# Side-chain swaps in a nanobody against an Actinomycetes ABM domain-containing protein

Target, an ABM domain-containing protein from Actinomycetes: MLNVIATLTVKPECTDDFEAAVATARAAFLADEGCLRYDLQRVAKSEGDYVFIEAYDSKDALRRHGAMDEFAAMGQATKTFVTGPPVVTVMTPVGDQVDLAG

Starting nanobody (VHH), numbered sequentially along the chain: QVQLQESGGGLVQPGGSLTLSCAASGYSIWYKSFGWFRQAPGKENEGVAAIGAYNGSATYADSVKGRFTISRDNAKDTVYLRMNSLKPEDTAIYYCASTRYDDFDADLFNYWGQGTQVTVSS

This is the structural model for those sequences.
């Protein structure tokens, strides 16, 4: 299992459009069974700071996600909404993990 | 469709210089990391240089450090490899590749160009 954090800043006037573009792409990403989580978070008390919290079941799933046409389309749709490129960090679990129920 | 196209390869004498270009089409490169890889006849694919999306940080294979410089121009959706002090052992097909991730693992690179030949010989 691989976890990903992606952080970026969106222009304040573009946040509604950015959130809509991500929501559209997210449905396609989650259709891949190996994409376990793809969740957009707004940083508390910010007007445009966002974090993606993502999880994949394998390295292959991570590679497939990066290759999706829908991922490239989301990048194209959002390029004018953001102030710069995301910082992307890939992580592996250390030790036992909490299994949270909804 | 996302496509990468390399150019700038050719024949050059030892000690010479070349600059390779990698033009991206079908997407904007602003969120992508890039790598240059090379494959000589009978050898495995070798990572040469990589450049990140966020702050443009560059990483190089030990064999090319100090001789090669990777750079990017996001306005032109193009990545470059400036190769100086070329040696016969630099002879290979050079491939540009892109990834979402900041990793030299070739398995994580999603899009690859067709390659451009660099030949270093007298």

All structures were computer models, and all effects on binding were predicted by scoring them rather than measured.

## CDR1 and CDR3 along the target's helices

The first step, p.Lys32Met in CDR1, increased predicted affinity. Lys32 had only grazed the target's Gly66 and Phe71, and Met32 held no lasting contact, although the binder's Tyr27 gained one with target Gln76. Removing a charge from beside an uncharged patch may have helped, but the contacts did not establish a cause. The Met32 variant became the working design.

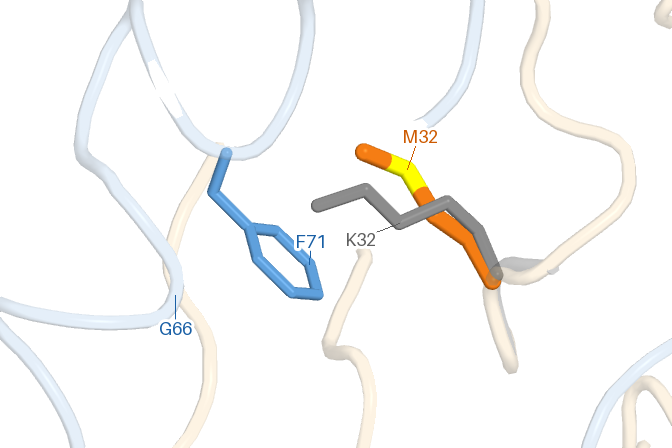
The p.Lys32Met swap near Gly66 and Phe71, with the old side chain in gray, the new one in orange and target residues in blue. These views use one predicted model apiece and draw its polar contacts as dashes; the text counts only contacts that most of the models share.

With p.Leu108Trp in CDR3, predicted affinity decreased. Leu108 had rested against the target's helical residues Lys59 and Leu62. Tryptophan kept both and also reached target Leu2, so a wider footprint did not mean a better design. The rigid indole ring may have fitted this surface less comfortably, and leucine stayed.

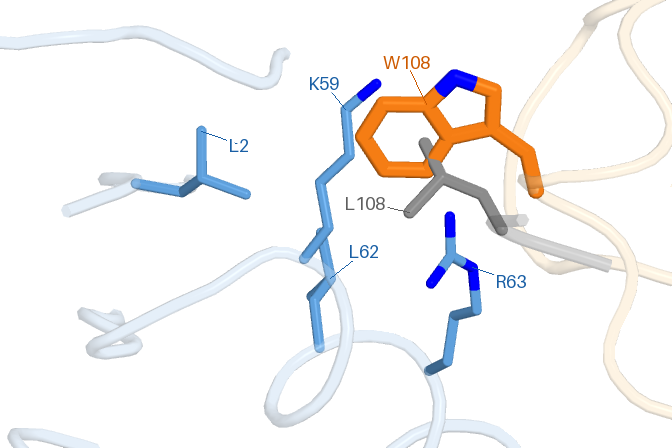
The p.Leu108Trp swap with target Leu2, Lys59, Leu62 and Arg63.

The CDR3 swap p.Arg100Lys brought a large predicted loss. Arg100 had formed a salt bridge with Glu54 on a target strand, hydrogen-bonded to target His65, and lain against His65 and Phe71. The lysine variant could not be placed reliably on the target and was dropped. Positive charge alone was evidently insufficient, perhaps because arginine's flat guanidinium group can donate hydrogen bonds in several directions while lying against aromatic rings.

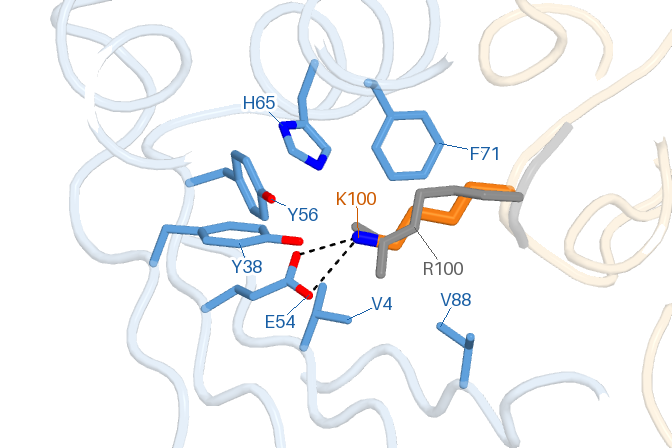
The p.Arg100Lys swap among target residues including Glu54, His65 and Phe71.

Next door, p.Tyr101Arg was far inferior by the score. Tyr101 had hydrogen-bonded to the backbone of target Leu62 and nestled against Leu62, Val88 and Val90, where a helix meets the strands. No dependable binding arrangement emerged with arginine, whose charge was probably ill suited to these aliphatic neighbours. Tyrosine was retained.

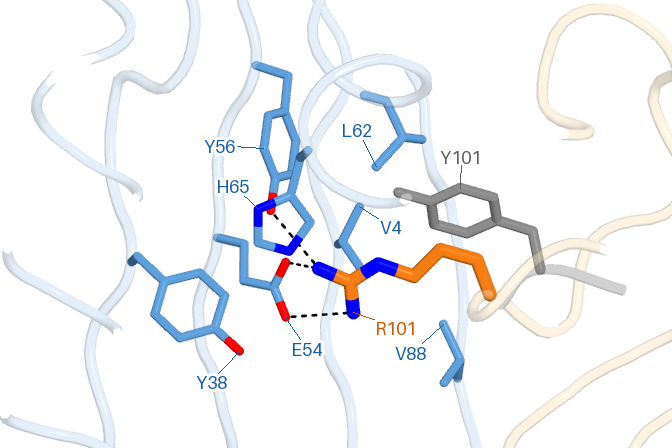
The p.Tyr101Arg swap among target residues including Leu62, His65 and Val88.

In CDR1, p.Tyr31Trp was expected to reduce affinity. Tyr31 had sat against the target's helical Phe71 and Gly75 and its loop residue Pro86. With tryptophan, the position of the nanobody became uncertain. A space that accommodated a single ring may have been too tight for a fused pair, and the swap was set aside.

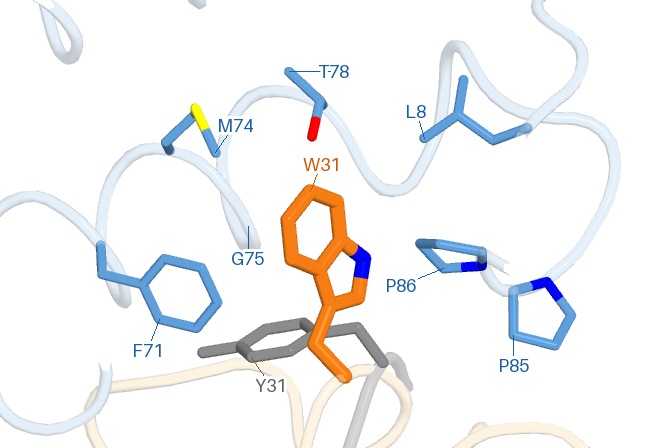
The p.Tyr31Trp swap among target residues including Phe71, Gly75 and Pro86.

## CDR2 and the central contacts

The CDR2 swap p.Ser57Arg left predicted affinity essentially unchanged. Neither serine nor the much longer arginine engaged the target consistently, so the added charge apparently had no partner within reach. The working design kept Ser57.

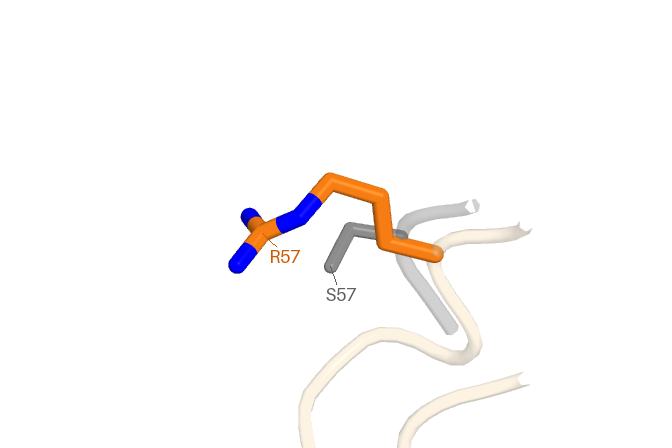
The p.Ser57Arg swap, with no target residue close enough to be drawn.

For p.Arg100Glu in CDR3, predicted affinity decreased sharply. In place of arginine's salt bridge to target Glu54 and its contacts with His65 and Phe71, there was no trustworthy model of the complex. Reversing the charge would have set one carboxylate near another, probably adding repulsion to the loss of the guanidinium group. Arg100 remained.

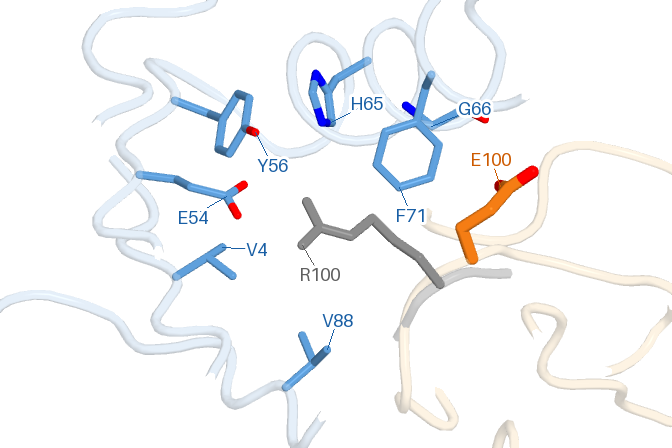
The p.Arg100Glu swap among target residues including Glu54, Tyr56, His65 and Phe71.

A large predicted loss followed p.Trp30Val in CDR1. Trp30 had hydrogen-bonded to the backbone of target Gly75 and spread across Gly75 and Lys79 on the helix and Val82, Gly84, Pro85 and Pro86 in the following loop. Glycines and prolines offer a surface that a broad ring can approach closely. Valine, though hydrophobic, presumably could neither span it nor supply the side-chain hydrogen bond. Its variant had no well-defined placement and was discarded.

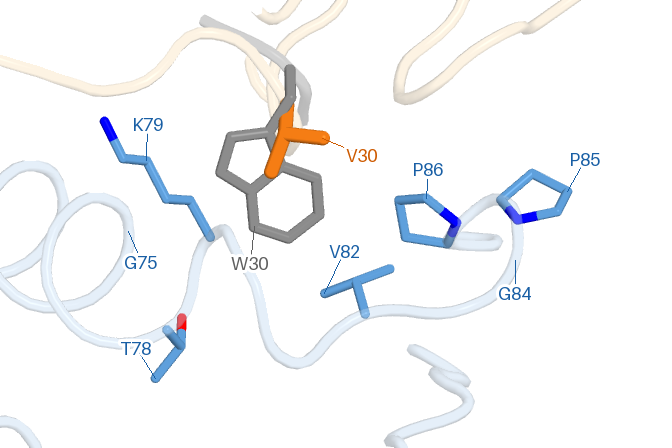
The p.Trp30Val swap among target residues including Gly75, Lys79, Val82, Pro85 and Pro86.

The CDR3 swap p.Leu108Met was about level by the score. Methionine lay against target Lys59 and Leu62 just as leucine had. Together with the tryptophan result, this suggested room for a medium-sized hydrophobic side chain, branched or not, with no reward for greater bulk. Leu108 was kept.

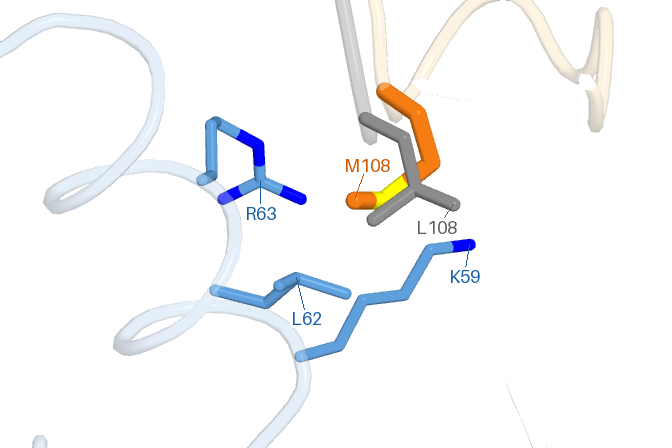
The p.Leu108Met swap with target Lys59, Leu62 and Arg63.

At the next step, p.Tyr101Leu was expected to reduce affinity greatly. Leucine might have suited tyrosine's nonpolar target partners, Leu62, Val88 and Val90, but it had no hydroxyl for the Leu62 backbone, and the complex could not be modelled with confidence. Since arginine had also fared badly, this CDR3 position seemed to need some combination of tyrosine's ring, reach and polar tip. Tyr101 stayed.

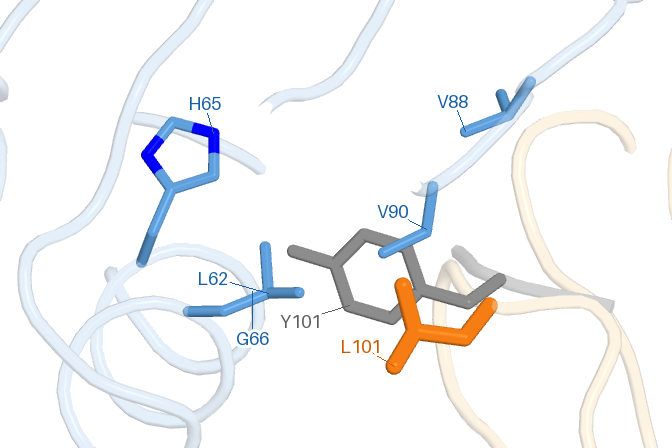
The p.Tyr101Leu swap among target residues including Leu62, Val88 and Val90.

## CDR2 beside target Pro85

The p.Ala53Asn swap was inferior by the score. Both alanine and asparagine touched the target's loop residue Pro85, so the contacts did not account for the difference. One possibility was that the larger amide lost some contact with water against the proline ring and found no hydrogen bond in return. Alanine was retained.

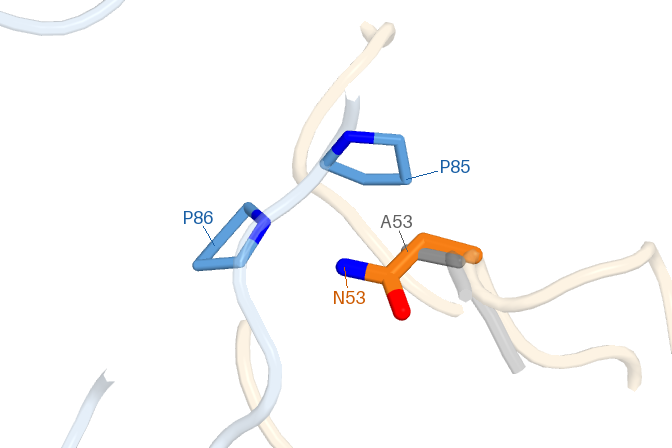
The p.Ala53Asn swap with target Pro85 and Pro86.

One position along, p.Tyr54His gave a predicted gain. The binder's Tyr54 had leaned on Val87 in a target strand, whereas the smaller histidine met Pro85. CDR3 changed too: Tyr101 gained a hydrogen bond to the backbone of target Gly66, while Arg100 lost both its hydrogen bond and its packing with target His65. The smaller ring may have let the nanobody settle differently, although no single contact explained the gain. His54 joined Met32 in the working design.

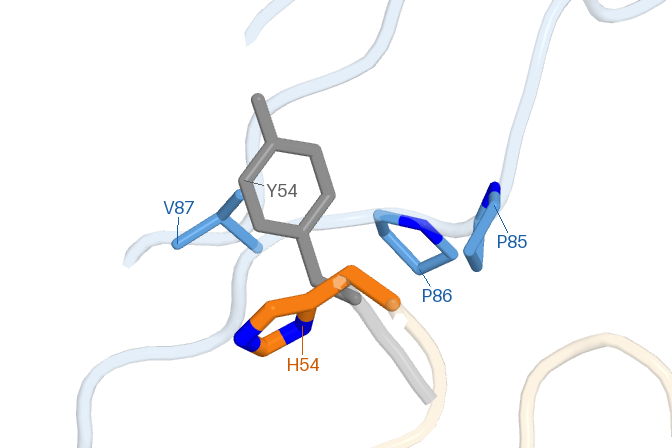
The p.Tyr54His swap with target Pro85, Pro86 and Val87.

## CDR loops facing the helical surface

Predicted affinity decreased with p.Asp107Ala in CDR3. Asp107 had lain against target Lys59 and hydrogen-bonded through its own backbone to target Arg63, and alanine only brushed these residues. Elsewhere, Arg100 regained contact with target His65, but Tyr101 lost its bond to target Gly66. An acidic side chain probably complemented this positively charged stretch of helix and helped hold the loop against it. Asp107 stayed.

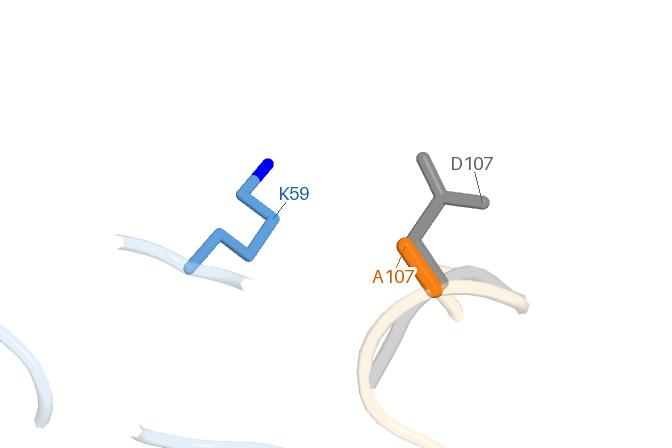
The p.Asp107Ala swap with target Lys59.

Back in CDR1, p.Trp30Thr was far inferior by the score. Tryptophan's bond to the target Gly75 backbone and its broad coverage from Gly75 to Pro86 gave way to an unreliable placement. Threonine resembles valine in size but can donate a hydrogen bond, and it too incurred a large predicted loss. This pointed to the indole's size and reach as important, and Trp30 was kept.

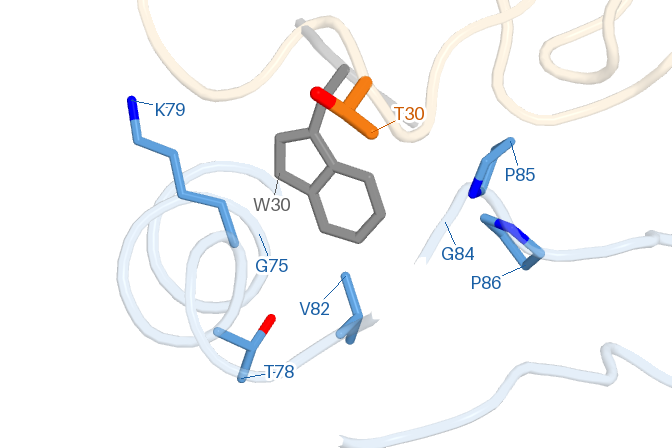
The p.Trp30Thr swap among target residues including Gly75, Lys79, Pro85 and Pro86.

Repeated on the working design that now carried His54, p.Arg100Glu again produced a large predicted loss. Here arginine had the salt bridge to target Glu54 and the contact with Phe71, but none with His65. The glutamate variant once more lacked a credible binding arrangement and was dropped. The importance of Arg100 therefore seemed not to depend on His65.

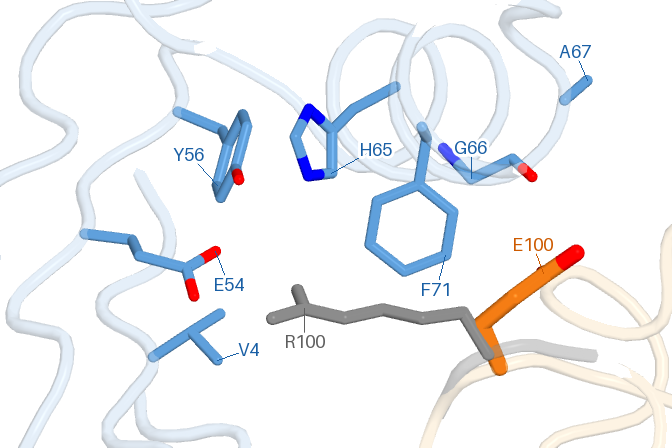
The p.Arg100Glu swap among target residues including Glu54, His65, Ala67 and Phe71.

The CDR3 swap p.Asn110Ser was expected to enhance affinity. Like asparagine, serine hydrogen-bonded to the backbone of target Arg63 and sat against Gly66 and Ala67. Within CDR3, Arg100 recovered its contact with target His65, and Tyr101 its contact with Val88. In CDR1, Tyr27 lost target Ala73 and Gln76, and the Ser28 backbone lost its hydrogen bond to Gln76. A shorter polar side chain may have allowed CDR3 to sit more snugly on the helix, outweighing those losses. Ser110 was carried forward.

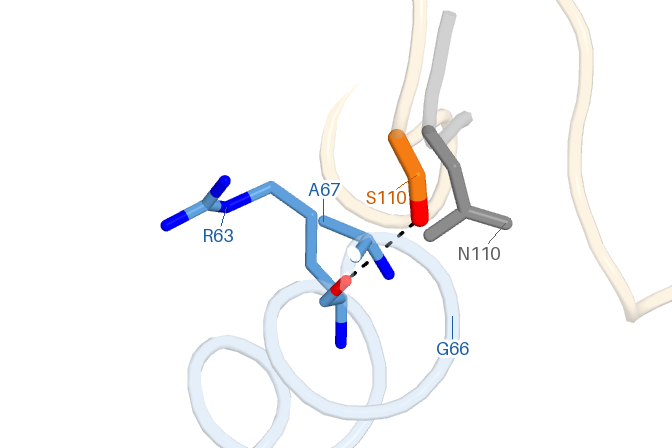
The p.Asn110Ser swap with target Arg63, Gly66 and Ala67.

With p.Ile29Leu in CDR1, the design was superior by the score. Neither isomer made a persistent contact with the target, but their neighbours' contacts changed. Tyr27 returned to target Ala73 and Gln76, and Met32 met target Gly66, while Ser28 lost a hydrogen bond to target Lys79 and Trp30 lost contact with Gly84. The effect was probably indirect, with the different branching adjusting how CDR1 presented its other side chains. Leu29 entered the working design.

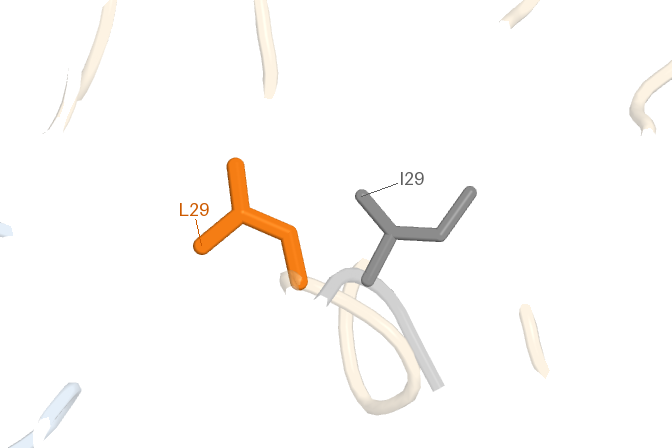
The p.Ile29Leu swap, with no target residue close enough to be drawn.

The CDR3 swap p.Asp105Glu made no appreciable difference to predicted affinity. Asp105 had formed a salt bridge with target Lys59, whereas the longer glutamate made no stable contact. That bridge apparently contributed little, perhaps because it was exposed to water or because the binder's Asp107 also lay near the lysine. Asp105 was retained.

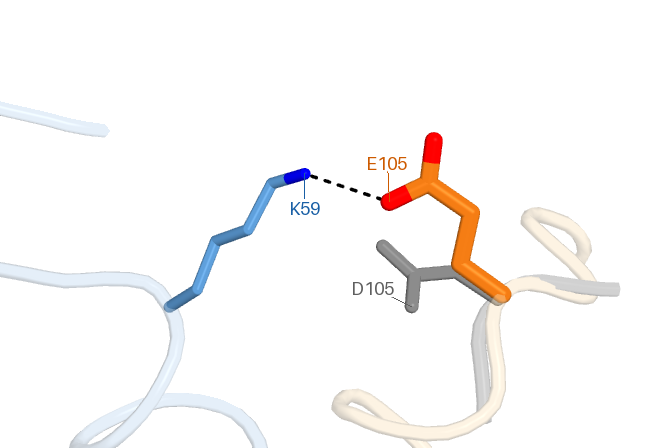
The p.Asp105Glu swap with target Lys59.

## The resulting nanobody

The best design overall carried p.Ile29Leu/p.Lys32Met/p.Tyr54His/p.Asn110Ser. It showed a large predicted gain over the starting nanobody, and its interface was modelled with confidence.

Final sequence: QVQLQESGGGLVQPGGSLTLSCAASGYSLWYMSFGWFRQAPGKENEGVAAIGAHNGSATYADSVKGRFTISRDNAKDTVYLRMNSLKPEDTAIYYCASTRYDDFDADLFSYWGQGTQVTVSS

In this model, His54 lay against target Val87 rather than Pro85, so its partner was not fixed. Asp105 and Asp107 both formed salt bridges with target Lys59, and Ser110 hydrogen-bonded to the backbones of target Arg63 and Ala67.

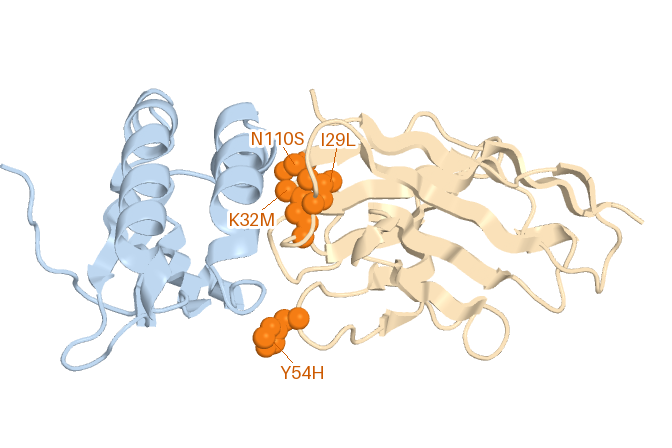
The whole final complex, with the target in pale blue, the binder in pale orange and the side chains that differ from the start as orange spheres.

## What the target asked of a binder

The predictions favored an interface carried by the binder's Trp30, Arg100 and Tyr101, where every replacement tried caused a large loss. Position 30 called for a broad ring over the target's glycine- and proline-rich surface, with a hydrogen bond to the Gly75 backbone. Position 100 called for arginine between target Glu54 and Phe71, and even lysine was no substitute. Position 101 called for tyrosine, covering target Leu62, Val88 and Val90 while bonding to the Leu62 backbone.

Around these, the predictions favored tyrosine at binder position 31, leucine or methionine at 108, alanine at 53, and aspartate at 107 facing target Lys59. The predicted gains came from modest changes beside the anchors: a shorter polar residue at 110, a smaller ring at 54, an uncharged side chain at 32 and leucine at 29. The swaps at 57 and 105 mattered little.

The changes to avoid, by these predictions, were shrinking Trp30, altering Arg100 or Tyr101, stripping the carboxylate from Asp107, and adding bulk at 31, 53 or 108.